Interviewer: The starting design is an antibody Fv against a DUF4265 domain-containing protein from Paenibacillus.

Target: MPEFMEFQLCFDEAGREIEILDVTRIGENEYRIEETPVFRPDLSLGDIIKVKEERGVYYYVETVRKSDYVKMVRLLSREAAQSPVLASFRKQVLKCGGKWETVFGGVLIIHVPKVAEQSLKAELDKITRAYGI

Starting design: VH: QVQLVQSGAEVKKPGSSVKVSCKASGYTLTDPLSHWVRQAPGQGLEWIGVIFTSEDLTAYNQKFKGRATITADKSTSTAYMELSSLRSEDTAVYYCARTLLFESKSIVDFAVWGQGTLVTVSS VL: QIQLTQSPSSLSASVGDRVTITCSASSSVNYMYWYQQKPGKAPKAWIYKTSNLESGVPSRFSGSGSGTDYTLTISSLQPEDFATYYCQQADYPPYTFGGGTKVEIK

The predicted pose of the binder on its target:
């Protein structure tokens, strides 16, 4: 059964480059990434990775399958982030099978299926232009 | 163990530009947010702007929009802030700061600060 | 833009006193951040996400609040706590700081 969990993903042998990520276990030593890695831009939400566990720390080995999501990232003003039009847009992202998250005090990260990219990008650009970030 | 080392103090004439650098060491992953803050003598802290270097996204305090330009060089882990059309009221210590320590990506604290760069604008 | 108003702007207190610094936001924020700055030095991150102490911060410090009203408290003031303390909101840019509270030891 897939298990949603949080783990410490380490990218270096010295154990110093660690990012805490939500993941779903999908097999022995195989995990799907469930949030955007911000310190490794070559990894994305929805990627399936292979790891090696040592003493509760999970070491990145390789990417088994890249996600089909397309990522869009924007900096939001408070006014844009709290607007009804953005709230509606976030619901639209979810309805299209996408995901969104806000990190670092106003950074909106959106992952959408390729088929939805053009329409959602156009709508997001309209919102961010209207609120002047 | 991240350290931010800034370029040295500068004396500038009104109307000129200054470019301050901020190099990170002890860090091998892609840059998080790099902020710039200034403090005029005897005054409080004033946020200038930020760059999210992996996405090449910037935001500026409206007071500095049009005069401030924040950039980054990912290969050297160095951020830059350039301020143009300098005036005497731009005399301040300029700090870089980065968000490094987090349990959640929804937290933005200015966890690590550079030592500061004094920029003096005088005739 | 969210304005942060710190009170008092300065205070003088004796070693062992309880000190409370307030920070009021012009609009509701999710979290408050606090920084300590000593003369001639860069600010140091002190309290994050309203109530969490940064590494190395003595347990006599605490933070609390929600919405628009936040506090930093020093339960028993020590000589090394002489500094200026700044609050900051970082929910969305522009990230704004309070005007600072200078704490002096009598």

How does it sit?

Designer: All structures and outcomes here are computed, with no experiment behind them. Numbering runs sequentially along each chain; residues marked heavy or light are the binder's, and the rest are the target's. The heavy loops cover a hydrophobic surface around F39, V73 and F104. Heavy E55 forms a salt bridge with K71, as heavy K105 does with E19 and E35. Light CDR3 hydrogen-bonds to the backbone from F104 to G106.

Interviewer: Take heavy T30->P with light Y92->L. The threonine grazes F39 and P41; the tyrosine lies against S77, R78, A81 and G106. Does this design match, exceed or fall short of the start?

Designer: Its predicted binding falls short. Leucine keeps R78 and A81 but loses S77 and G106, suggesting the broad ring fits better, though the proline may also contribute. The start remains the parent sequence, which changes only when a design beats it.

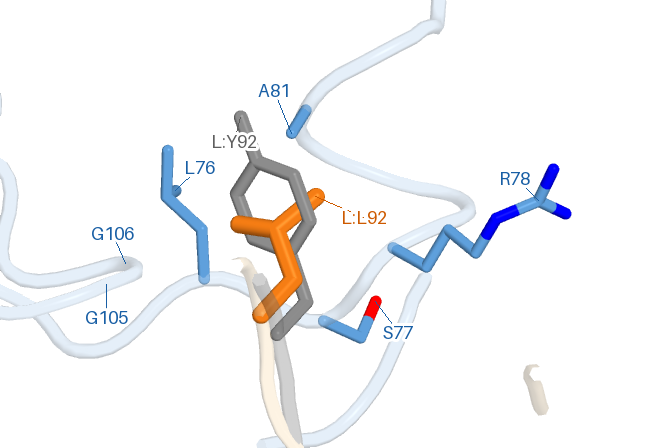
Light Y92->L beside S77, R78, A81 and G106, with the old side chain gray, the new orange and target residues blue. Each close-up shows one of several predicted models, with close polar atoms joined by dashes; the text goes by what most predictions agree on, which may be fewer bonds.

Interviewer: Heavy T28 brushes E17, and light S27 brushes R78. Do heavy T28->A and light S27->W strengthen binding?

Designer: No, predicted binding matches the parent sequence. Tryptophan rests on R78 while alanine makes no lasting contact, so the effects may be small or may cancel.

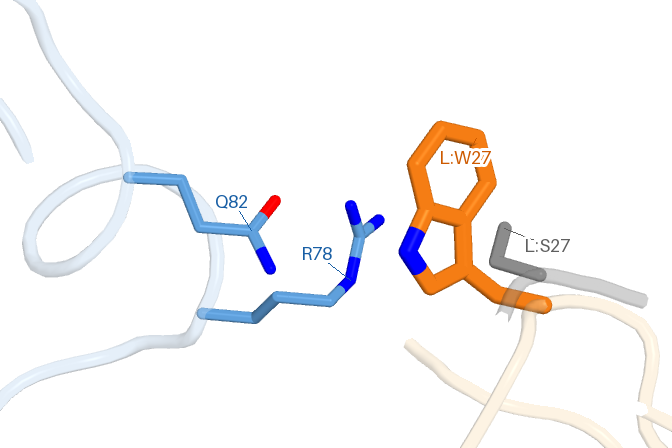
Light S27->W near R78 and Q82.

Interviewer: Light Y95 hydrogen-bonds to the backbone of F104 and G105. Does binding get worse or better with light Y95->L?

Designer: Far worse, by prediction. No reliable pose emerges, so the new contacts are unknown. Leucine has no hydroxyl, and losing those hydrogen bonds probably removes an anchor.

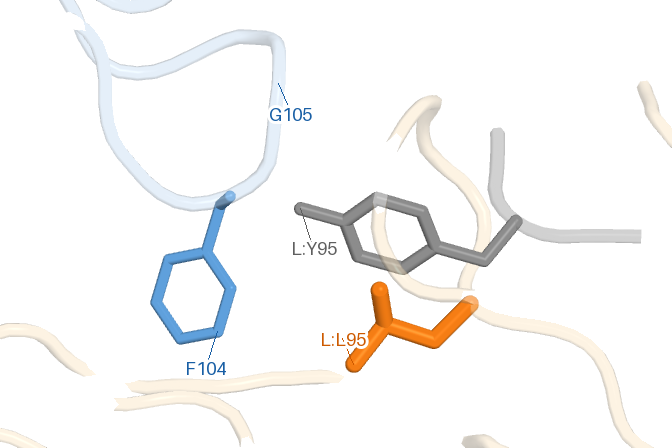
Light Y95->L by F104 and G105.

Interviewer: Would you expect heavy T28->I with light Y92->L to destabilise the complex? They alter the faint E17 contact and the packing around R78.

Designer: Yes, it is likely destabilised, and the pose is too uncertain to read. Both designs with light L92 fare worse, which points toward the tyrosine without isolating it.

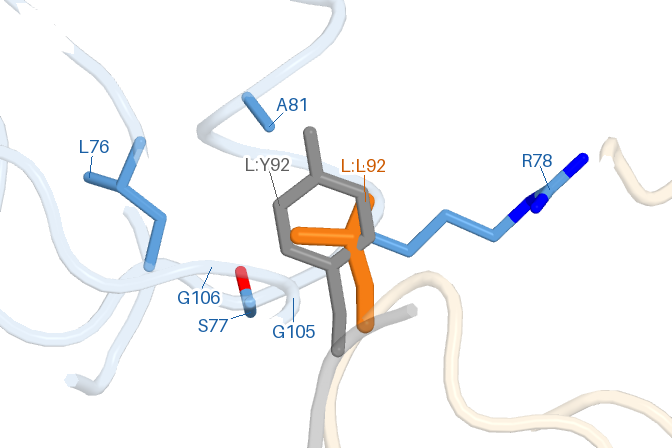
Light Y92->L among S77, R78, A81 and G106.

Interviewer: Heavy F102 has no stable target contact. Is binding preserved, improved or reduced after heavy F102->L?

Designer: Preserved, in the model. Leucine makes no stable contact either, and heavy L29 loses F39. The ring seems dispensable.

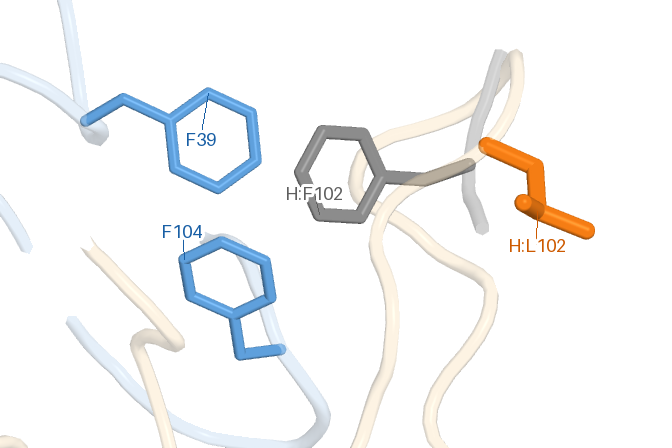
Heavy F102->L with F39 and F104.

Interviewer: Heavy V108 touches F104, while heavy F110 has no lasting contact. How does heavy V108->A with heavy F110->L compare with the parent sequence?

Designer: It exceeds it in predicted binding, and both replacements carry forward. Alanine still touches F104 and leucine stays off the target, so the contacts don't explain the gain. Smaller side chains might let heavy CDR3 settle differently.

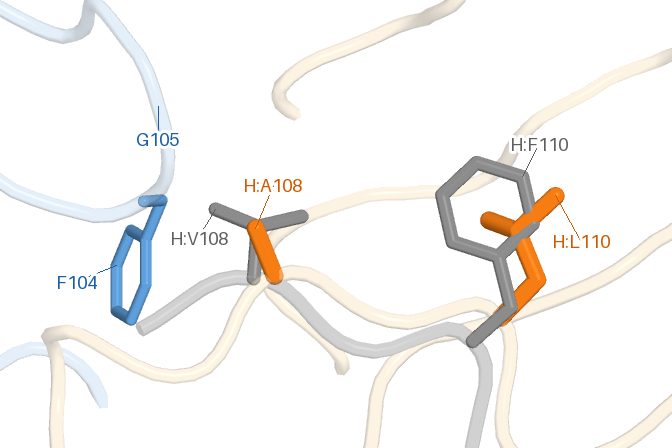
Heavy V108->A and heavy F110->L with F104 and G105.

Interviewer: Heavy E55 pairs with K71 and touches V73; heavy F102 now skims I18 and F39. Do heavy E55->Y and heavy F102->G bring stronger binding?

Designer: Yes, stronger binding is predicted, making this the parent sequence. Tyrosine lies against P41, K71 and V73 and hydrogen-bonds to K71, while glycine has no steady contact. Heavy F52 and heavy L101 gain V38, though heavy P32 and heavy L33 lose F104. Broader packing or a more flexible loop could be responsible; neither replacement can take sole credit.

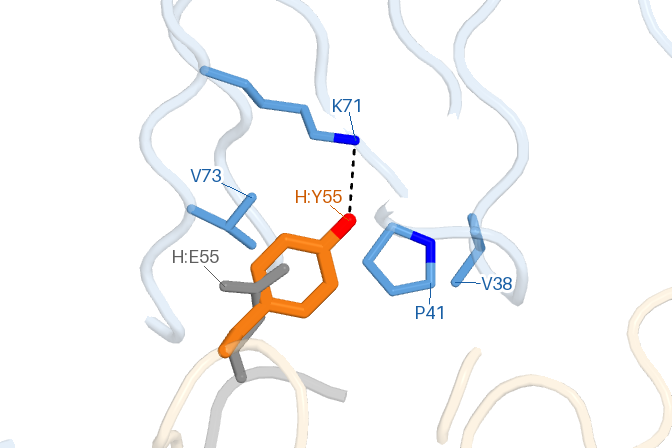
Heavy E55->Y near P41, K71 and V73.

Interviewer: Heavy L100 only just reaches F39. Is binding worse or better with heavy L100->M?

Designer: Most likely neither, the model says. Methionine finds no steady partner, so this position appears peripheral.

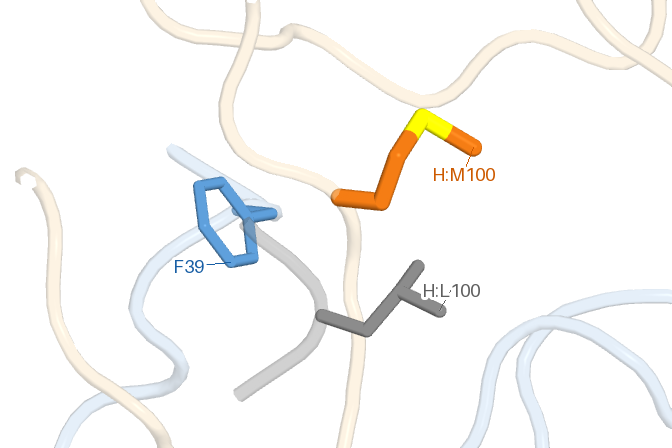
Heavy L100->M with F39.

Interviewer: Heavy Y27 leans on R16 and hydrogen-bonds to its backbone; heavy S106 touches F104. Would heavy Y27->N with heavy S106->M destabilise the complex?

Designer: No, predicted stability stays about the same. Asparagine merely grazes E17, and methionine keeps F104. New E17 contacts from heavy T30 and heavy L101 may offset the losses, which include the backbone bond from heavy I107 to F104.

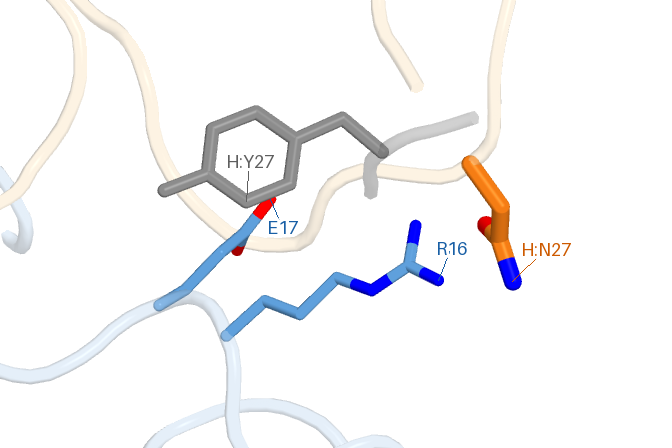
Heavy Y27->N beside R16 and E17.

Interviewer: Heavy Y27->T with heavy Y55->N replaces the ring on R16 and the ring on P41, K71 and V73. Is binding preserved, improved or reduced?

Designer: Preserved, as computed. Asparagine keeps only V73, while heavy T27 and heavy T28 hydrogen-bond to E17. Those bonds may compensate, or heavy position 55 may not need a ring.

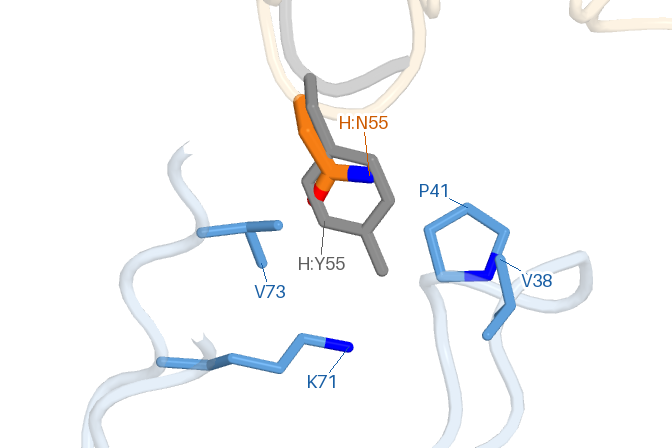
Heavy Y55->N near P41, K71 and V73.

Interviewer: Heavy L101 sits on V38 and F39. Does heavy L101->I retain, exceed or fall short of the parent sequence's binding?

Designer: It is predicted to retain it. Isoleucine keeps F39 and trades V38 for E17, plausibly an even exchange between similar hydrophobic side chains.

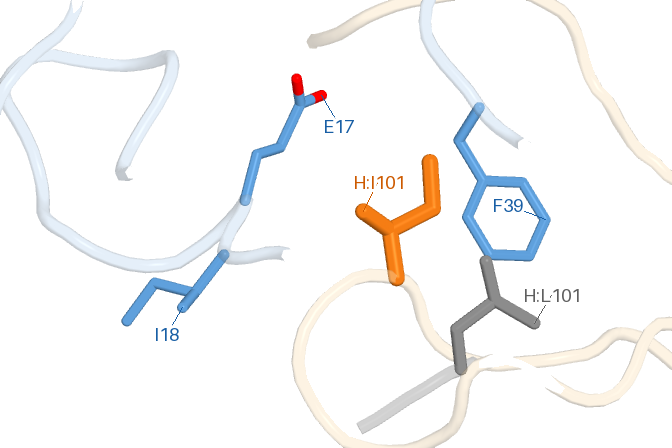
Heavy L101->I by E17, I18 and F39, with the old binder laid onto the new pose.

Interviewer: Heavy L57 rests against V73 and R74. Does heavy L57->W give stronger binding?

Designer: No, modelled binding is level. Tryptophan keeps R74 but not V73, so its extra bulk apparently finds no useful surface.

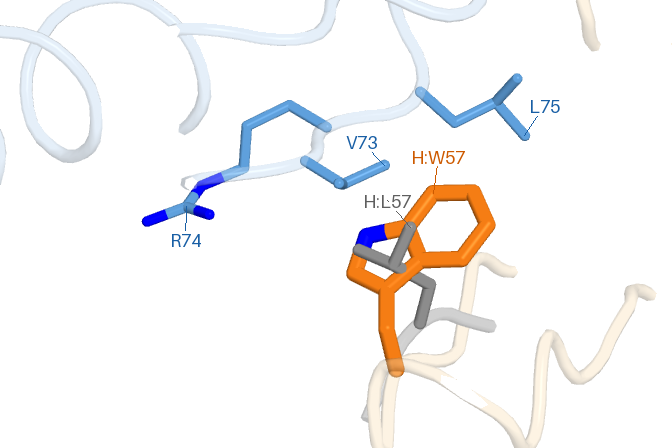
Heavy L57->W alongside V73, R74 and L75.

Interviewer: Heavy F52 contacts V38, and heavy A108 now has no steady partner. Do heavy F52->L and heavy A108->G make binding worse or better?

Designer: Neither is expected. Leucine meets F39 instead, and glycine stays off the target. This hydrophobic patch seems to accept either an aromatic or an aliphatic neighbour.

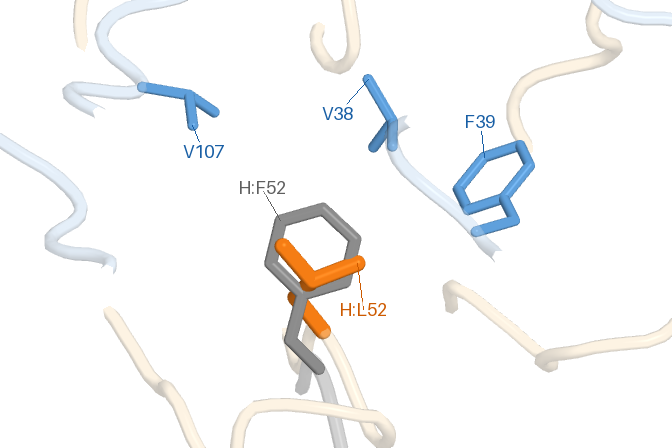
Heavy F52->L with V38, F39 and V107.

Interviewer: Heavy I107 touches G105 and the target's V107, and bonds backbone to backbone with F104. Would heavy I107->V destabilise the complex?

Designer: No, stability likely stays the same. Valine keeps those contacts, although heavy F52 loses V38. A backbone bond presumably has little need of the missing carbon.

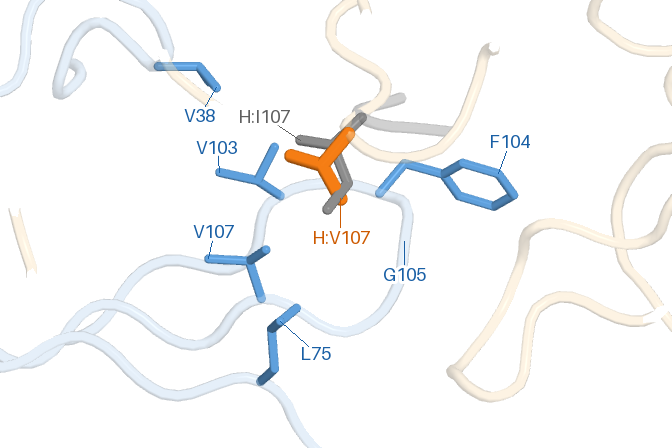
Heavy I107->V beside target F104, G105 and V107.

Interviewer: Heavy S106 lies against F104. Is binding preserved, improved or reduced following heavy S106->N?

Designer: Improved, by prediction, and this becomes the parent sequence. Asparagine still touches F104; heavy L101 gains E19 and light N30 loses F104. The contacts offer no clear explanation. Since methionine gave no gain in its paired design, a compact amide may suit the loop's shape in a way that bulk alone doesn't.

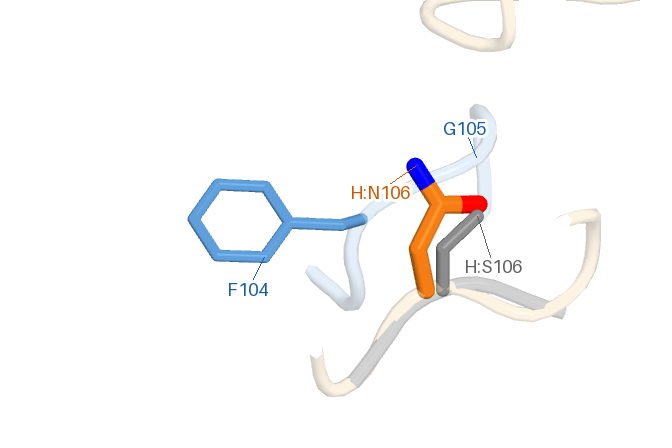
Heavy S106->N near F104 and G105.

Interviewer: Heavy L29 touches F11. Heavy T30 rests on F39 and R40 and hydrogen-bonds to the F39 backbone. Both bond to E17 through their own backbones. How does heavy L29->Q with heavy T30->N compare?

Designer: It retains the parent sequence's predicted binding. Glutamine leaves F11 but keeps the E17 bond and lies against that residue; asparagine only brushes E17, F39 and R40. New I133 contacts from heavy A59 and light P93 may compensate.

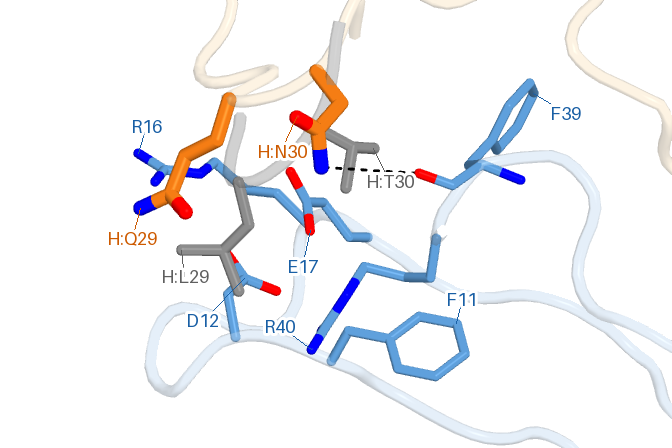
Heavy L29->Q and heavy T30->N among F11, E17, F39 and R40.

Interviewer: Which design is best overall?

Designer: The one carrying heavy E55->Y, F102->G, S106->N, V108->A and F110->L. Its predicted binding is far better than the start's, and its interface is modelled with confidence.

Final design: VH: QVQLVQSGAEVKKPGSSVKVSCKASGYTLTDPLSHWVRQAPGQGLEWIGVIFTSYDLTAYNQKFKGRATITADKSTSTAYMELSSLRSEDTAVYYCARTLLGESKNIADLAVWGQGTLVTVSS VL: QIQLTQSPSSLSASVGDRVTITCSASSSVNYMYWYQQKPGKAPKAWIYKTSNLESGVPSRFSGSGSGTDYTLTISSLQPEDFATYYCQQADYPPYTFGGGTKVEIK

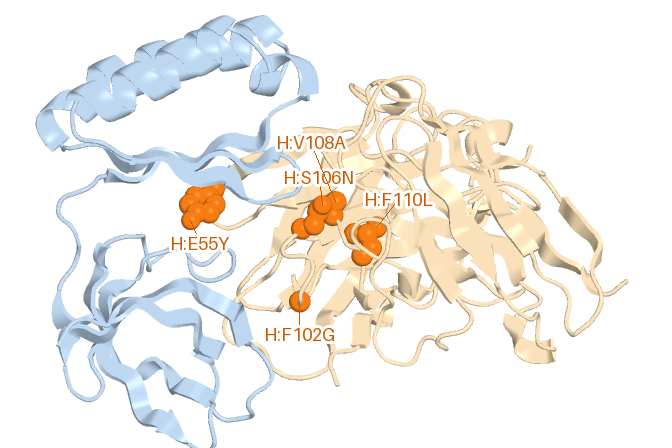
The whole final complex, with the target pale blue, the binder pale orange and side chains that differ from the start as orange spheres.

Interviewer: What does this target want from a binder?

Designer: The predictions favor hydrogen bonds to the backbone from F104 to G106, supplied by light Y95's side chain and the backbones of light D91 and heavy I107. They also favor light Y92's ring spanning S77, R78, A81 and G106.

Around V38 and F39, hydrophobic side chains at heavy 52 and 101 fit, with some freedom of shape. The best design places heavy N106 by F104, an uncharged heavy 55 by V73, and the positive heavy K105, never varied, against E35. Smaller residues at heavy 102, 108 and 110 accompany gains, though only in paired replacements.

Extra bulk at heavy 57 or light 27 brings no evident benefit, and heavy CDR1 tolerates several polar replacements. The predictions argue against leucine in place of the light CDR3 tyrosines, probably at light 92 and most clearly at light 95.